# Reading a nanobody interface on restriction endonuclease subunit S

The target is restriction endonuclease subunit S from Bacteroidales, shown here in a stretch that may be one domain of it: RINPDFTPCDNGHSEKFPYEIPKTWIWCGHNSILDISGGAQPAKSYFETQPKPNYIRLYQIRDYGESPIPVYIPINLASKQTEKGDILLARYGGSLGKVFHAEQGAYNVAMAKIIFKFENLIYKEFAYYYYLSDLYQGRLKEISRTAQAGFNSTDFNDMYFPLPPLAEQQRIVQKIDKLFFVLDNIQNALEV

The starting nanobody, with residues counted straight along the chain, is the first baseline: QVQLVESGGGSVQAGGSLRLSCAASGSIPSPQMWGWYRQAPGKQRELVAAISYTGTPMYADFVKGRFTISRDNAKNTVYLQMNSLKPEDTAVYYCKAFDLGYSILLLLDRYWGQGTQVTVSS

The predicted pose of the binder on its target:
């Protein structure tokens, strides 16, 4: 459509949506309720390997893995920051598709922070599992096949977010958590 | 490397209580999932309790309300409060941390502690 008066959320009544959803759920365009904010870093000459007054930790993707290498930058140059529990997405490279629960600190260009446009609409952990789901991961694989140097917010224009009522989002998260505990327990039993 | 350090084990008489703690070291993020496992001599390691990032717990059937798992994300620490201890609870207790990464099906990165001994005498 030339005119962008399209309703940003819709209940799954059209074949343009990934699949049918319950009547109490709504399909939303991703960018209508969520946004992404890429990270930043100053010149490497500002990097310190030890904590210092008025410095903040700058997180890179490796710091959310098994072998972190802490780096610190002046707080006044930390234009892009996360709070503990924010959601970070890996933007490019071999880490594409990774989703993290953020720590308090700055984050670099290899990651993007999820911005929630509305209070009390999306339970953060439900969004976390959305980014692990095929709804995001499958679309991300299609985007990455165009050999781009990462994604930006316009790459998310055609993504859909299924939006249950808030209480249902919380129930779904609890069910997903329990399924992962069962899977972990089975995996441990098979390794013995 | 991620290092998990258990503490709080020891000897206690039946009916007593112990509180186990496990902290992640090395400036790492809070794990997505924590678990406690135990292993008695000559037996297989078994799940005791697990807890998700938002605090959803799961307990093995033998716990029967005697143990409570909790986590403190600010301290990057998981706890196991063990009450009404029985001699059958004697084992080495291990904490475990795991993250899901970017594939819901297969990327359970797993980090184990070295274990802490719990001994319950009659």
């Amino acid at each position: 459509r030339i005119n962008p008066d399209f309703t940003p959320c819709d209940n799954g009544h059209s074949e343009k949506f990934p699949y049918e959803i319950p009547k109490t759920w709504i399909w939303c365009g991703h960018n209508s309720i969520l946004d992404i904010s890429g990270g930043a870093q100053p010149a490497k000459s500002y990097f310190e390997t030890q904590p210092k007054p008025n410095y903040i930790r700058l997180y890179q993707i490796r710091d959310y893995g098994e072998s972190p290498i802490p780096v610190y930058i002046p707080i006044n140059l930390a234009s892009k920051q996360t709070e503990k529990g924010d959601i970070l997405l890996a933007r490019y490279g071999g880490s594409l598709g990774k989703v993290f629960h953020a720590e308090q600190g700055a984050y670099n260009v290899a990651m993007a922070k999820i911005i929630f446009k509305f209070e009390n609409l999306i339970y953060k952990e439900f969004a976390y599992y959305y980014y692990l789901s095929d709804l995001y991961q499958g679309r991300l694989k299609e985007i990455s096949r165009t050999a781009q140097a990462g994604f930006n917010s316009t790459d998310f224009n055609d993504m859909y977010f299924p939006l249950p009522p808030l209480a249902e989002q919380q129930r779904i998260v609890q069910k997903i958590d329990k399924l992962f505990f069962v899977l972990d327990n089975i995996q441990n039993a098979l390794e013995v | 490397q991620v290092q998990l350090v258990e503490s709080g084990g020891g000897s206690v008489q039946a009916g007593g209580s112990l509180r186990l703690s496990c902290a992640a070291s090395g400036s790492i993020p809070s794990p997505q999932m924590w678990g406690w496992y135990r292993q008695a001599p000559g037996k297989q390691r078994e799940l005791v309790a697990a807890i998700s990032y938002t605090g959803t717990p799961m307990y093995a059937d033998f716990v029967k309300g005697r143990f409570t798992i909790s986590r403190d994300n600010a301290k990057n620490t998981v706890y196991l409060q063990m009450n009404s201890l029985k001699p059958e609870d004697t084992a080495v207790y291990y904490c475990k941390a795991f993250d899901l990464g970017y594939s819901i099906l297969l990327l359970l990165d797993r980090y184990w502690g070295q274990g802490t001994q719990v001994t319950v005498s009659s």

Every structure and every binding effect described here comes from computation; none has been measured.

## CDR2 at G85 and H101

What happens when Y53 becomes arginine? In the baseline, this CDR2 tyrosine lies against the target's G85 and H101. The Y53R mutant sends computed binding down sharply, so the baseline stays. The model no longer settles on a trusted pose, which means no new contacts can be read for R53. A likely reason is the loss of the aromatic ring: arginine is long and charged, and cannot replace a flat ring beside H101.

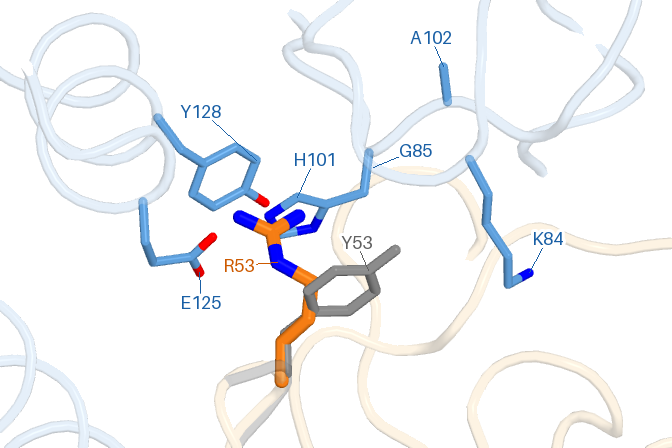
Y53R, with the old side chain in gray, the new one in orange and target residues including G85 and H101 in blue, the mutant laid onto the earlier design's pose. Dashes in these pictures mark polar contacts in a single prediction; the text goes by what most predictions agree on, which may be fewer bonds.

## CDR1 and CDR2 from R57 to D177

Can two CDR1 serines change together, as S27T + S30A? The backbone of S27 hydrogen-bonds to the target's R57. S30 does two jobs: its side chain hydrogen-bonds to K84 and its backbone to E103. With both mutations in place, computed binding drops a long way, and the baseline is kept. Again the model gives no reliable placement. Alanine has no polar group to offer K84, which may contribute, but the pair was tried together and neither mutation can be blamed alone.

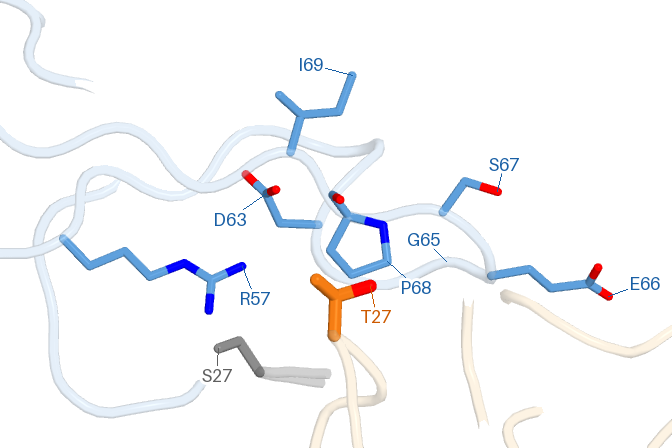
S27T beside target residues including R57, E66 and P68, the mutant laid onto the earlier design's pose.

How does histidine do at position 54? T54 is a small CDR2 residue resting against the target's E125. In the T54H mutant, computed binding goes down by a large margin, and the baseline does not change. With no dependable pose to inspect, the cause stays open; the ring's greater bulk may be hard to fit where threonine sat.

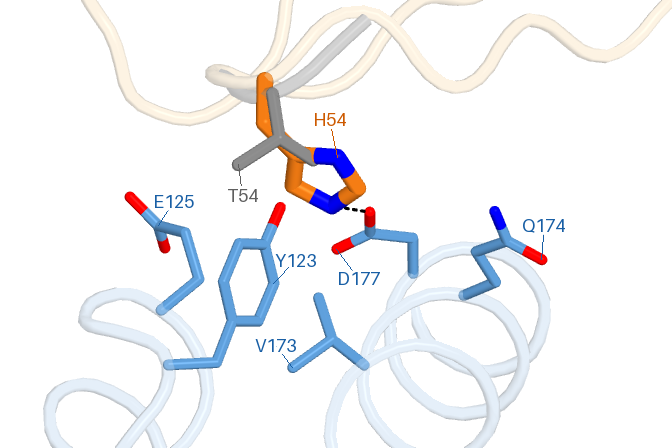
T54H beside target residues including E125, Q174 and D177.

And if the same T54 becomes aspartate, a residue much closer to threonine in size? T54D also brings a steep fall in computed binding, so T54 remains in the baseline. The pose is lost here too. This time charge offers a simple explanation: aspartate and E125 are both negative and should repel each other.

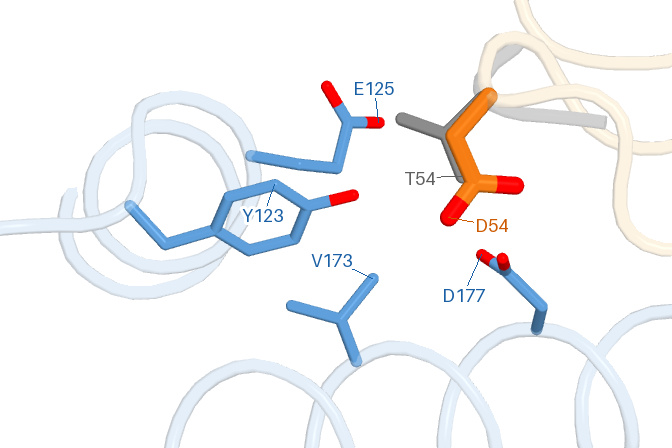
T54D beside target residues including E125 and D177, the mutant laid onto the earlier design's pose.

Back in CDR1, would an acid at position 30 suit the positively charged K84? S30 already reaches K84 through its side chain and E103 through its backbone. The S30D mutant fares far worse than the baseline in computed binding and is not carried forward. No trustworthy complex is predicted. The attraction to K84 looks good on paper, but E103 is also close, and its negative charge may work against a second acid.

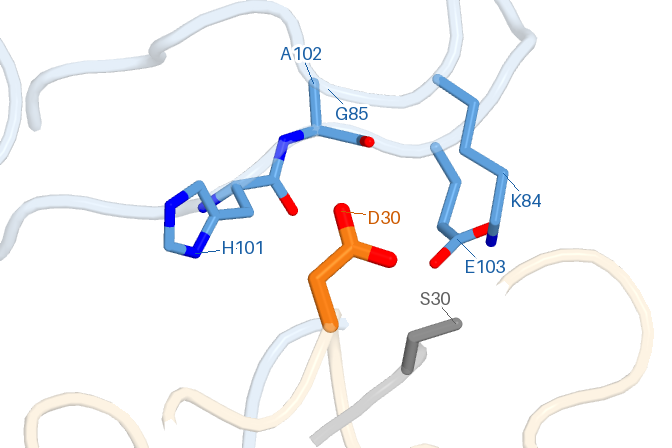
S30D beside target residues including K84 and E103, the mutant laid onto the earlier design's pose.

What about a residue that does not touch the target at all? G26 sits in CDR1 without a steady target contact, and the mutation is G26P. Computed binding goes down heavily, leaving the baseline as it was. Contacts cannot explain this result, since there were none to lose and the new pose is unreliable. Proline's backbone is much stiffer than glycine's, so the loop's shape may suffer.

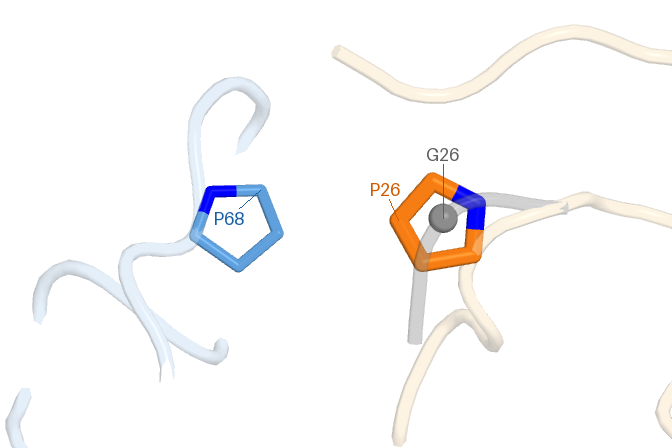
G26P near the target's P68, the mutant laid onto the earlier design's pose.

Does Q32 need its polar end? This CDR1 glutamine lies against the target's H101 and Y128 and hydrogen-bonds to Y128. Q32V replaces it with a shorter, purely hydrophobic side chain. The result is a large loss of computed binding, and the baseline holds. The model cannot place the mutant with confidence. Valine's side chain cannot form hydrogen bonds, which probably matters at this polar contact.

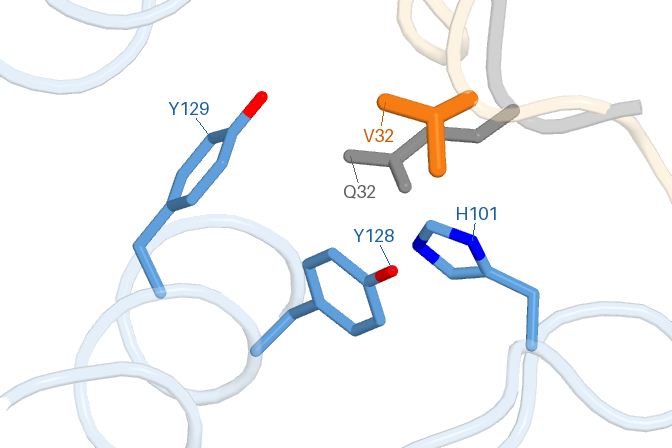
Q32V beside the target's H101, Y128 and Y129, the mutant laid onto the earlier design's pose.

What do two longer side chains do, in S30M + S52K? S30 keeps its links to K84 and E103, while S52, in CDR2, packs against D177 and hydrogen-bonds to it. Computed binding falls far below the baseline, which stays in place, and no clear pose emerges. Lysine's charge is opposite to that of D177, so charge alone would not predict this. Both replacements are much larger than serine, and crowding is plausible, though the trial cannot say at which position.

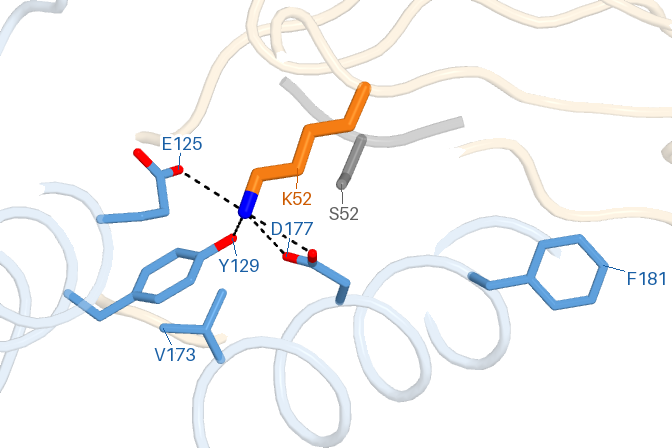
S52K beside target residues including E125, D177 and F181.

Can histidine take over from S30? The S30H mutant puts a ring where the small serine met K84 and E103. Computed binding goes down greatly once more, and S30 stays in the baseline. The predicted complex is too uncertain to show what H30 touches. Its size is the likeliest problem, as the serine it replaces is far smaller.

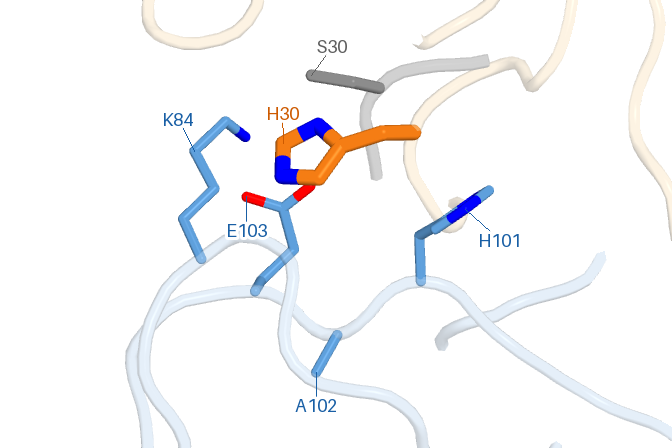
S30H beside target residues including K84, H101 and E103, the mutant laid onto the earlier design's pose.

## CDR3 and the neighbouring edge of CDR2

What if a greasy CDR3 residue becomes polar? L106 has no steady contact with the target, and the mutation is L106S. Computed binding goes up by a large margin, and this mutant becomes the new baseline. S106 itself still touches nothing on the target. The gains appear elsewhere: Q32 now hydrogen-bonds to H101 and E125, and R45, in the framework, to N188. The contacts do not show how position 106 brings this about.

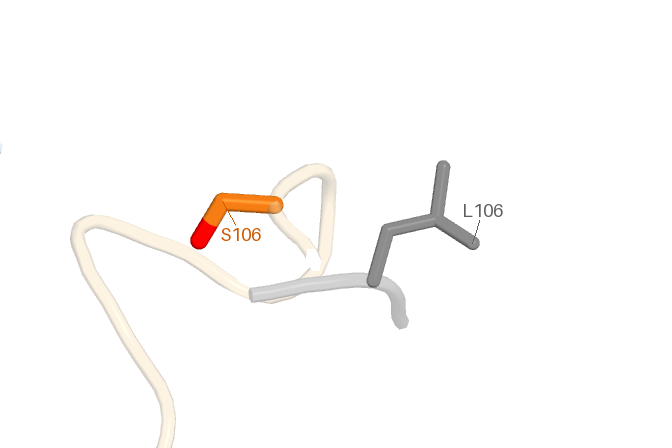
L106S, with no target residue close enough to be drawn.

Would an acid serve at T56? In the new baseline, this CDR2 threonine packs against the target's Q174. With T56D, computed binding goes down plainly, and the baseline is kept. D56 ends up close to D177, another acid, and their repulsion is the probable cost. A new hydrogen bond between the backbones of G101 and the target's V99 does not make up for it.

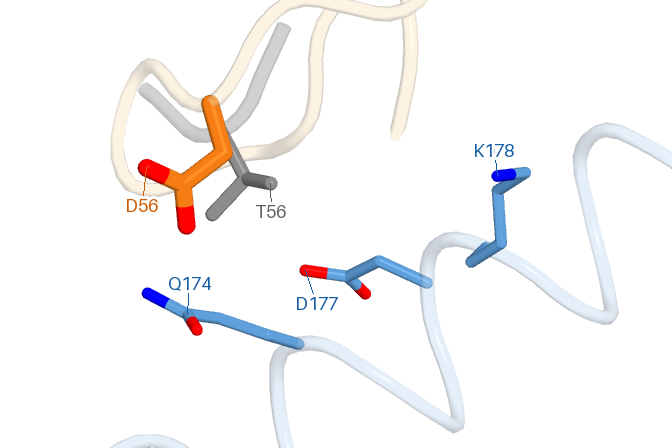
T56D beside the target's Q174, D177 and K178.

Does one extra carbon matter at D109? This CDR3 aspartate lies near the target's E66, an uncomfortable pairing of like charges. In the D109E mutant, computed binding stays about level, and the mutation is not carried forward. E109 has no steady target contact, while N73, in the framework, no longer packs against K84. Both versions carry the same negative charge, which fits the small effect.

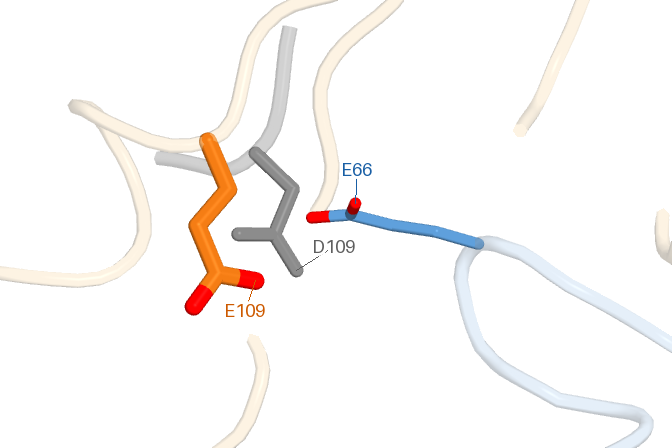
D109E beside the target's E66.

## The far end of CDR2

Can a charged residue replace M58? This methionine packs against the target's F181, and M58D trades its hydrophobic side chain for a shorter acid. Computed binding goes up clearly, so D58 joins S106 in the baseline. D58 still touches F181 and now also packs against K178, forming a salt bridge with it. Opposite charges probably account for much of the benefit. Nearby, the backbone of P57 hydrogen-bonds to K178; farther off, V2 packs against E66 and R45 forms a salt bridge with E191.

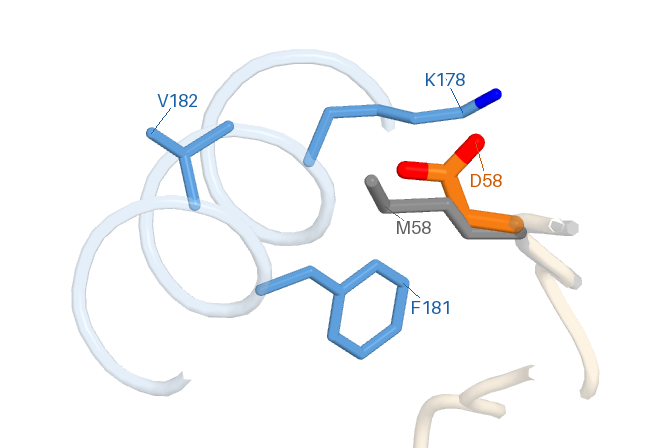
M58D beside the target's K178, F181 and V182.

## CDR1 against D63, E103 and F181

Is P29 replaceable by a small polar residue? It sits in CDR1 against the target's D63, Y64 and E103. P29S lowers computed binding, and the baseline stands. S29 keeps Y64 and E103 but loses D63, perhaps because serine offers less surface for packing. The change also reaches the framework, where R45 loses its contacts with N188 and E191, although Y37 gains a hydrogen bond to N188.

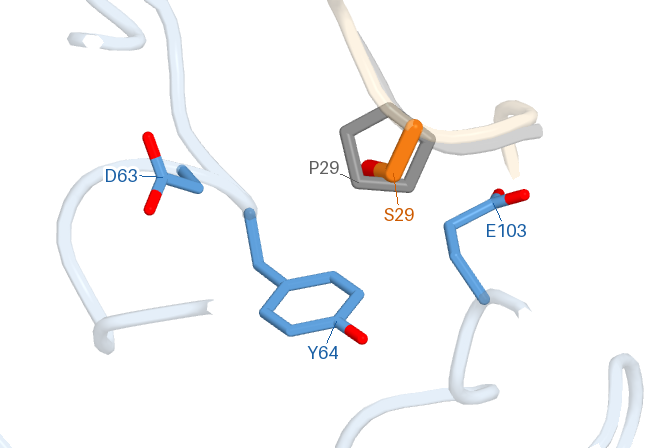
P29S beside the target's D63, Y64 and E103.

Might asparagine, polar but uncharged, stand in for S30? In S30N, the test is again the pair of links to K84 and E103. Computed binding goes down, less severely than with the other mutations at this position, and the baseline is unchanged. The backbone bond to E103 survives, but the side-chain bond to K84 does not. Asparagine's larger size may spoil that fit. R45 again loses N188 and E191, while R110 picks up packing against Q187.

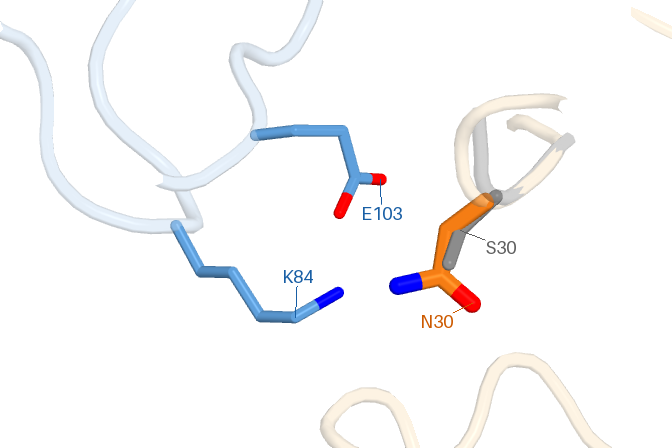
S30N beside the target's K84 and E103.

How particular is the pocket around M33? This CDR1 methionine packs against the target's D177, F180 and F181, and M33I offers another hydrophobic residue. Even so, computed binding plunges, and M33 stays in the baseline. There is no reliable pose from which to read the reason. Since both residues are hydrophobic, shape is a better suspect than polarity: isoleucine is shorter and branched.

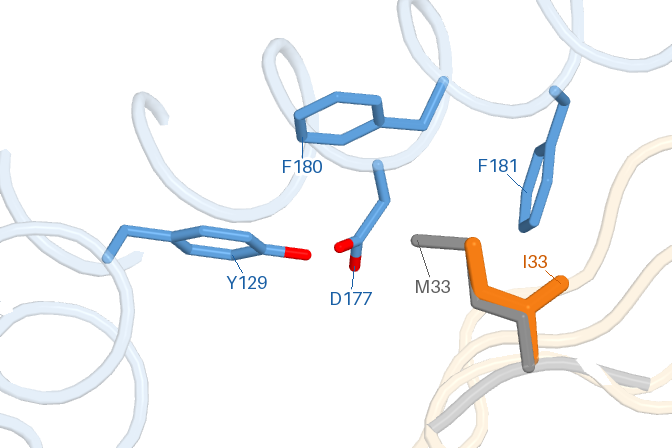
M33I beside the target's Y129, D177, F180 and F181, the mutant laid onto the earlier design's pose.

## CDR3 at D184, then CDR2 at H101

What does a joint change in CDR3 do, K96R + L107A? K96 packs against the target's D184 and forms a salt bridge with it; L107 packs against F180 and L183. Together, the mutations take computed binding up clearly, and both enter the baseline. R96 keeps the salt bridge, as its positive charge allows, while A107 touches nothing steadily. Y37 now packs against N185 and hydrogen-bonds to its backbone, and W112 packs against N188, though P57 loses its bond to K178. The trial does not separate the two mutations, so the credit is shared.

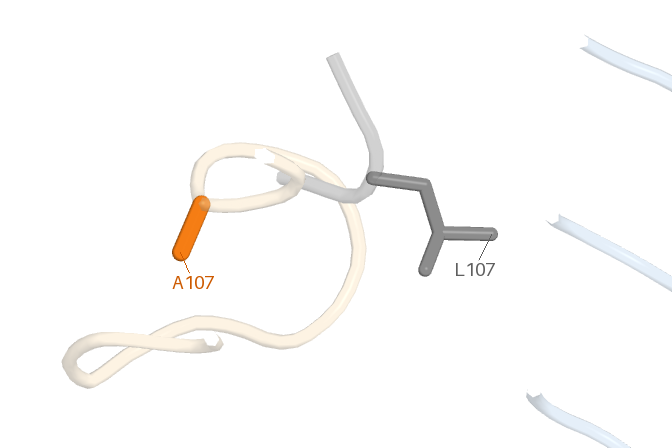
L107A, with the old binder laid onto the new pose and no target residue close enough to be drawn.

Finally, is a larger ring welcome at Y53? The tyrosine still lies against G85 and H101, and the mutation is Y53W. Computed binding barely moves, so Y53 remains. W53 keeps both contacts and adds E125, yet the extra contact brings no clear gain. Unlike arginine, tryptophan preserves an aromatic ring, which may be why it is tolerated.

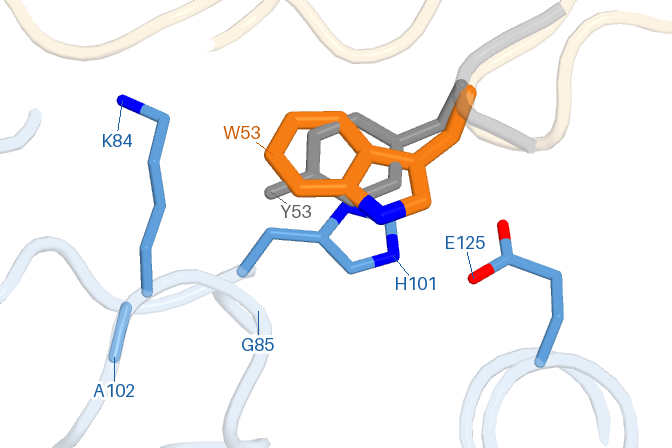
Y53W beside target residues including G85, H101 and E125.

The best design overall is therefore the K96R + L107A mutant, which also carries L106S and M58D. Its computed binding is far above that of the starting nanobody: QVQLVESGGGSVQAGGSLRLSCAASGSIPSPQMWGWYRQAPGKQRELVAAISYTGTPDYADFVKGRFTISRDNAKNTVYLQMNSLKPEDTAVYYCRAFDLGYSILSALDRYWGQGTQVTVSS

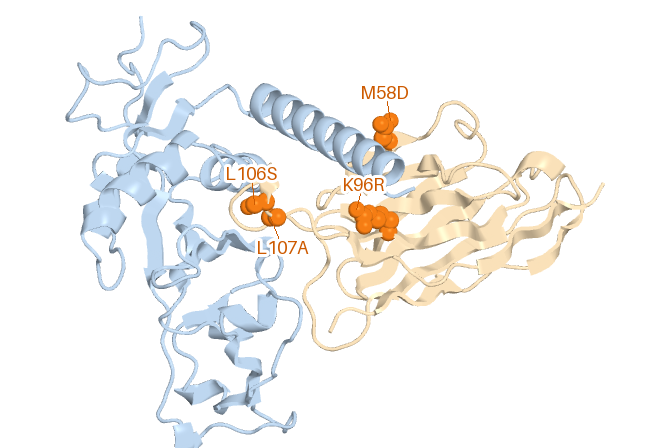
The whole final complex, with the target in pale blue, the binder in pale orange and the side chains that differ from the start as orange spheres.

## What this target wants from a binder

The predictions favor a binder that keeps CDR1 nearly intact. Position 30 wants a small polar serine that can reach K84 while its backbone holds E103; every replacement tried there lost ground, although two came with a second mutation. Position 32 favors glutamine over valine, 33 methionine over isoleucine, and 29 proline over serine. G26 is best left alone, even without a contact of its own.

In CDR2, position 53 calls for an aromatic ring beside H101, either tyrosine or tryptophan, and not arginine. Position 54 favors a small, uncharged residue near E125. Acids need careful placement: one at 56 meets D177 and costs binding, while one at 58 can reach K178 and helps. That salt bridge is not seen in the final pose, where D58 still packs against K178 and F181, so its exact share is uncertain. S52 looks worth keeping for its contacts with D177, but it was tested only alongside a change at 30.

In CDR3, a positive charge at 96 pairs with D184, though whether arginine beats lysine is unresolved. Serine at 106 is strongly favored over leucine for reasons the contacts leave open, and alanine at 107 is supported only together with R96. At 109, swapping one acid for the other changes little.

Above all, the predictions warn against bulk at 30, negative charge facing E125 or D177, and judging a mutation by its own contacts alone.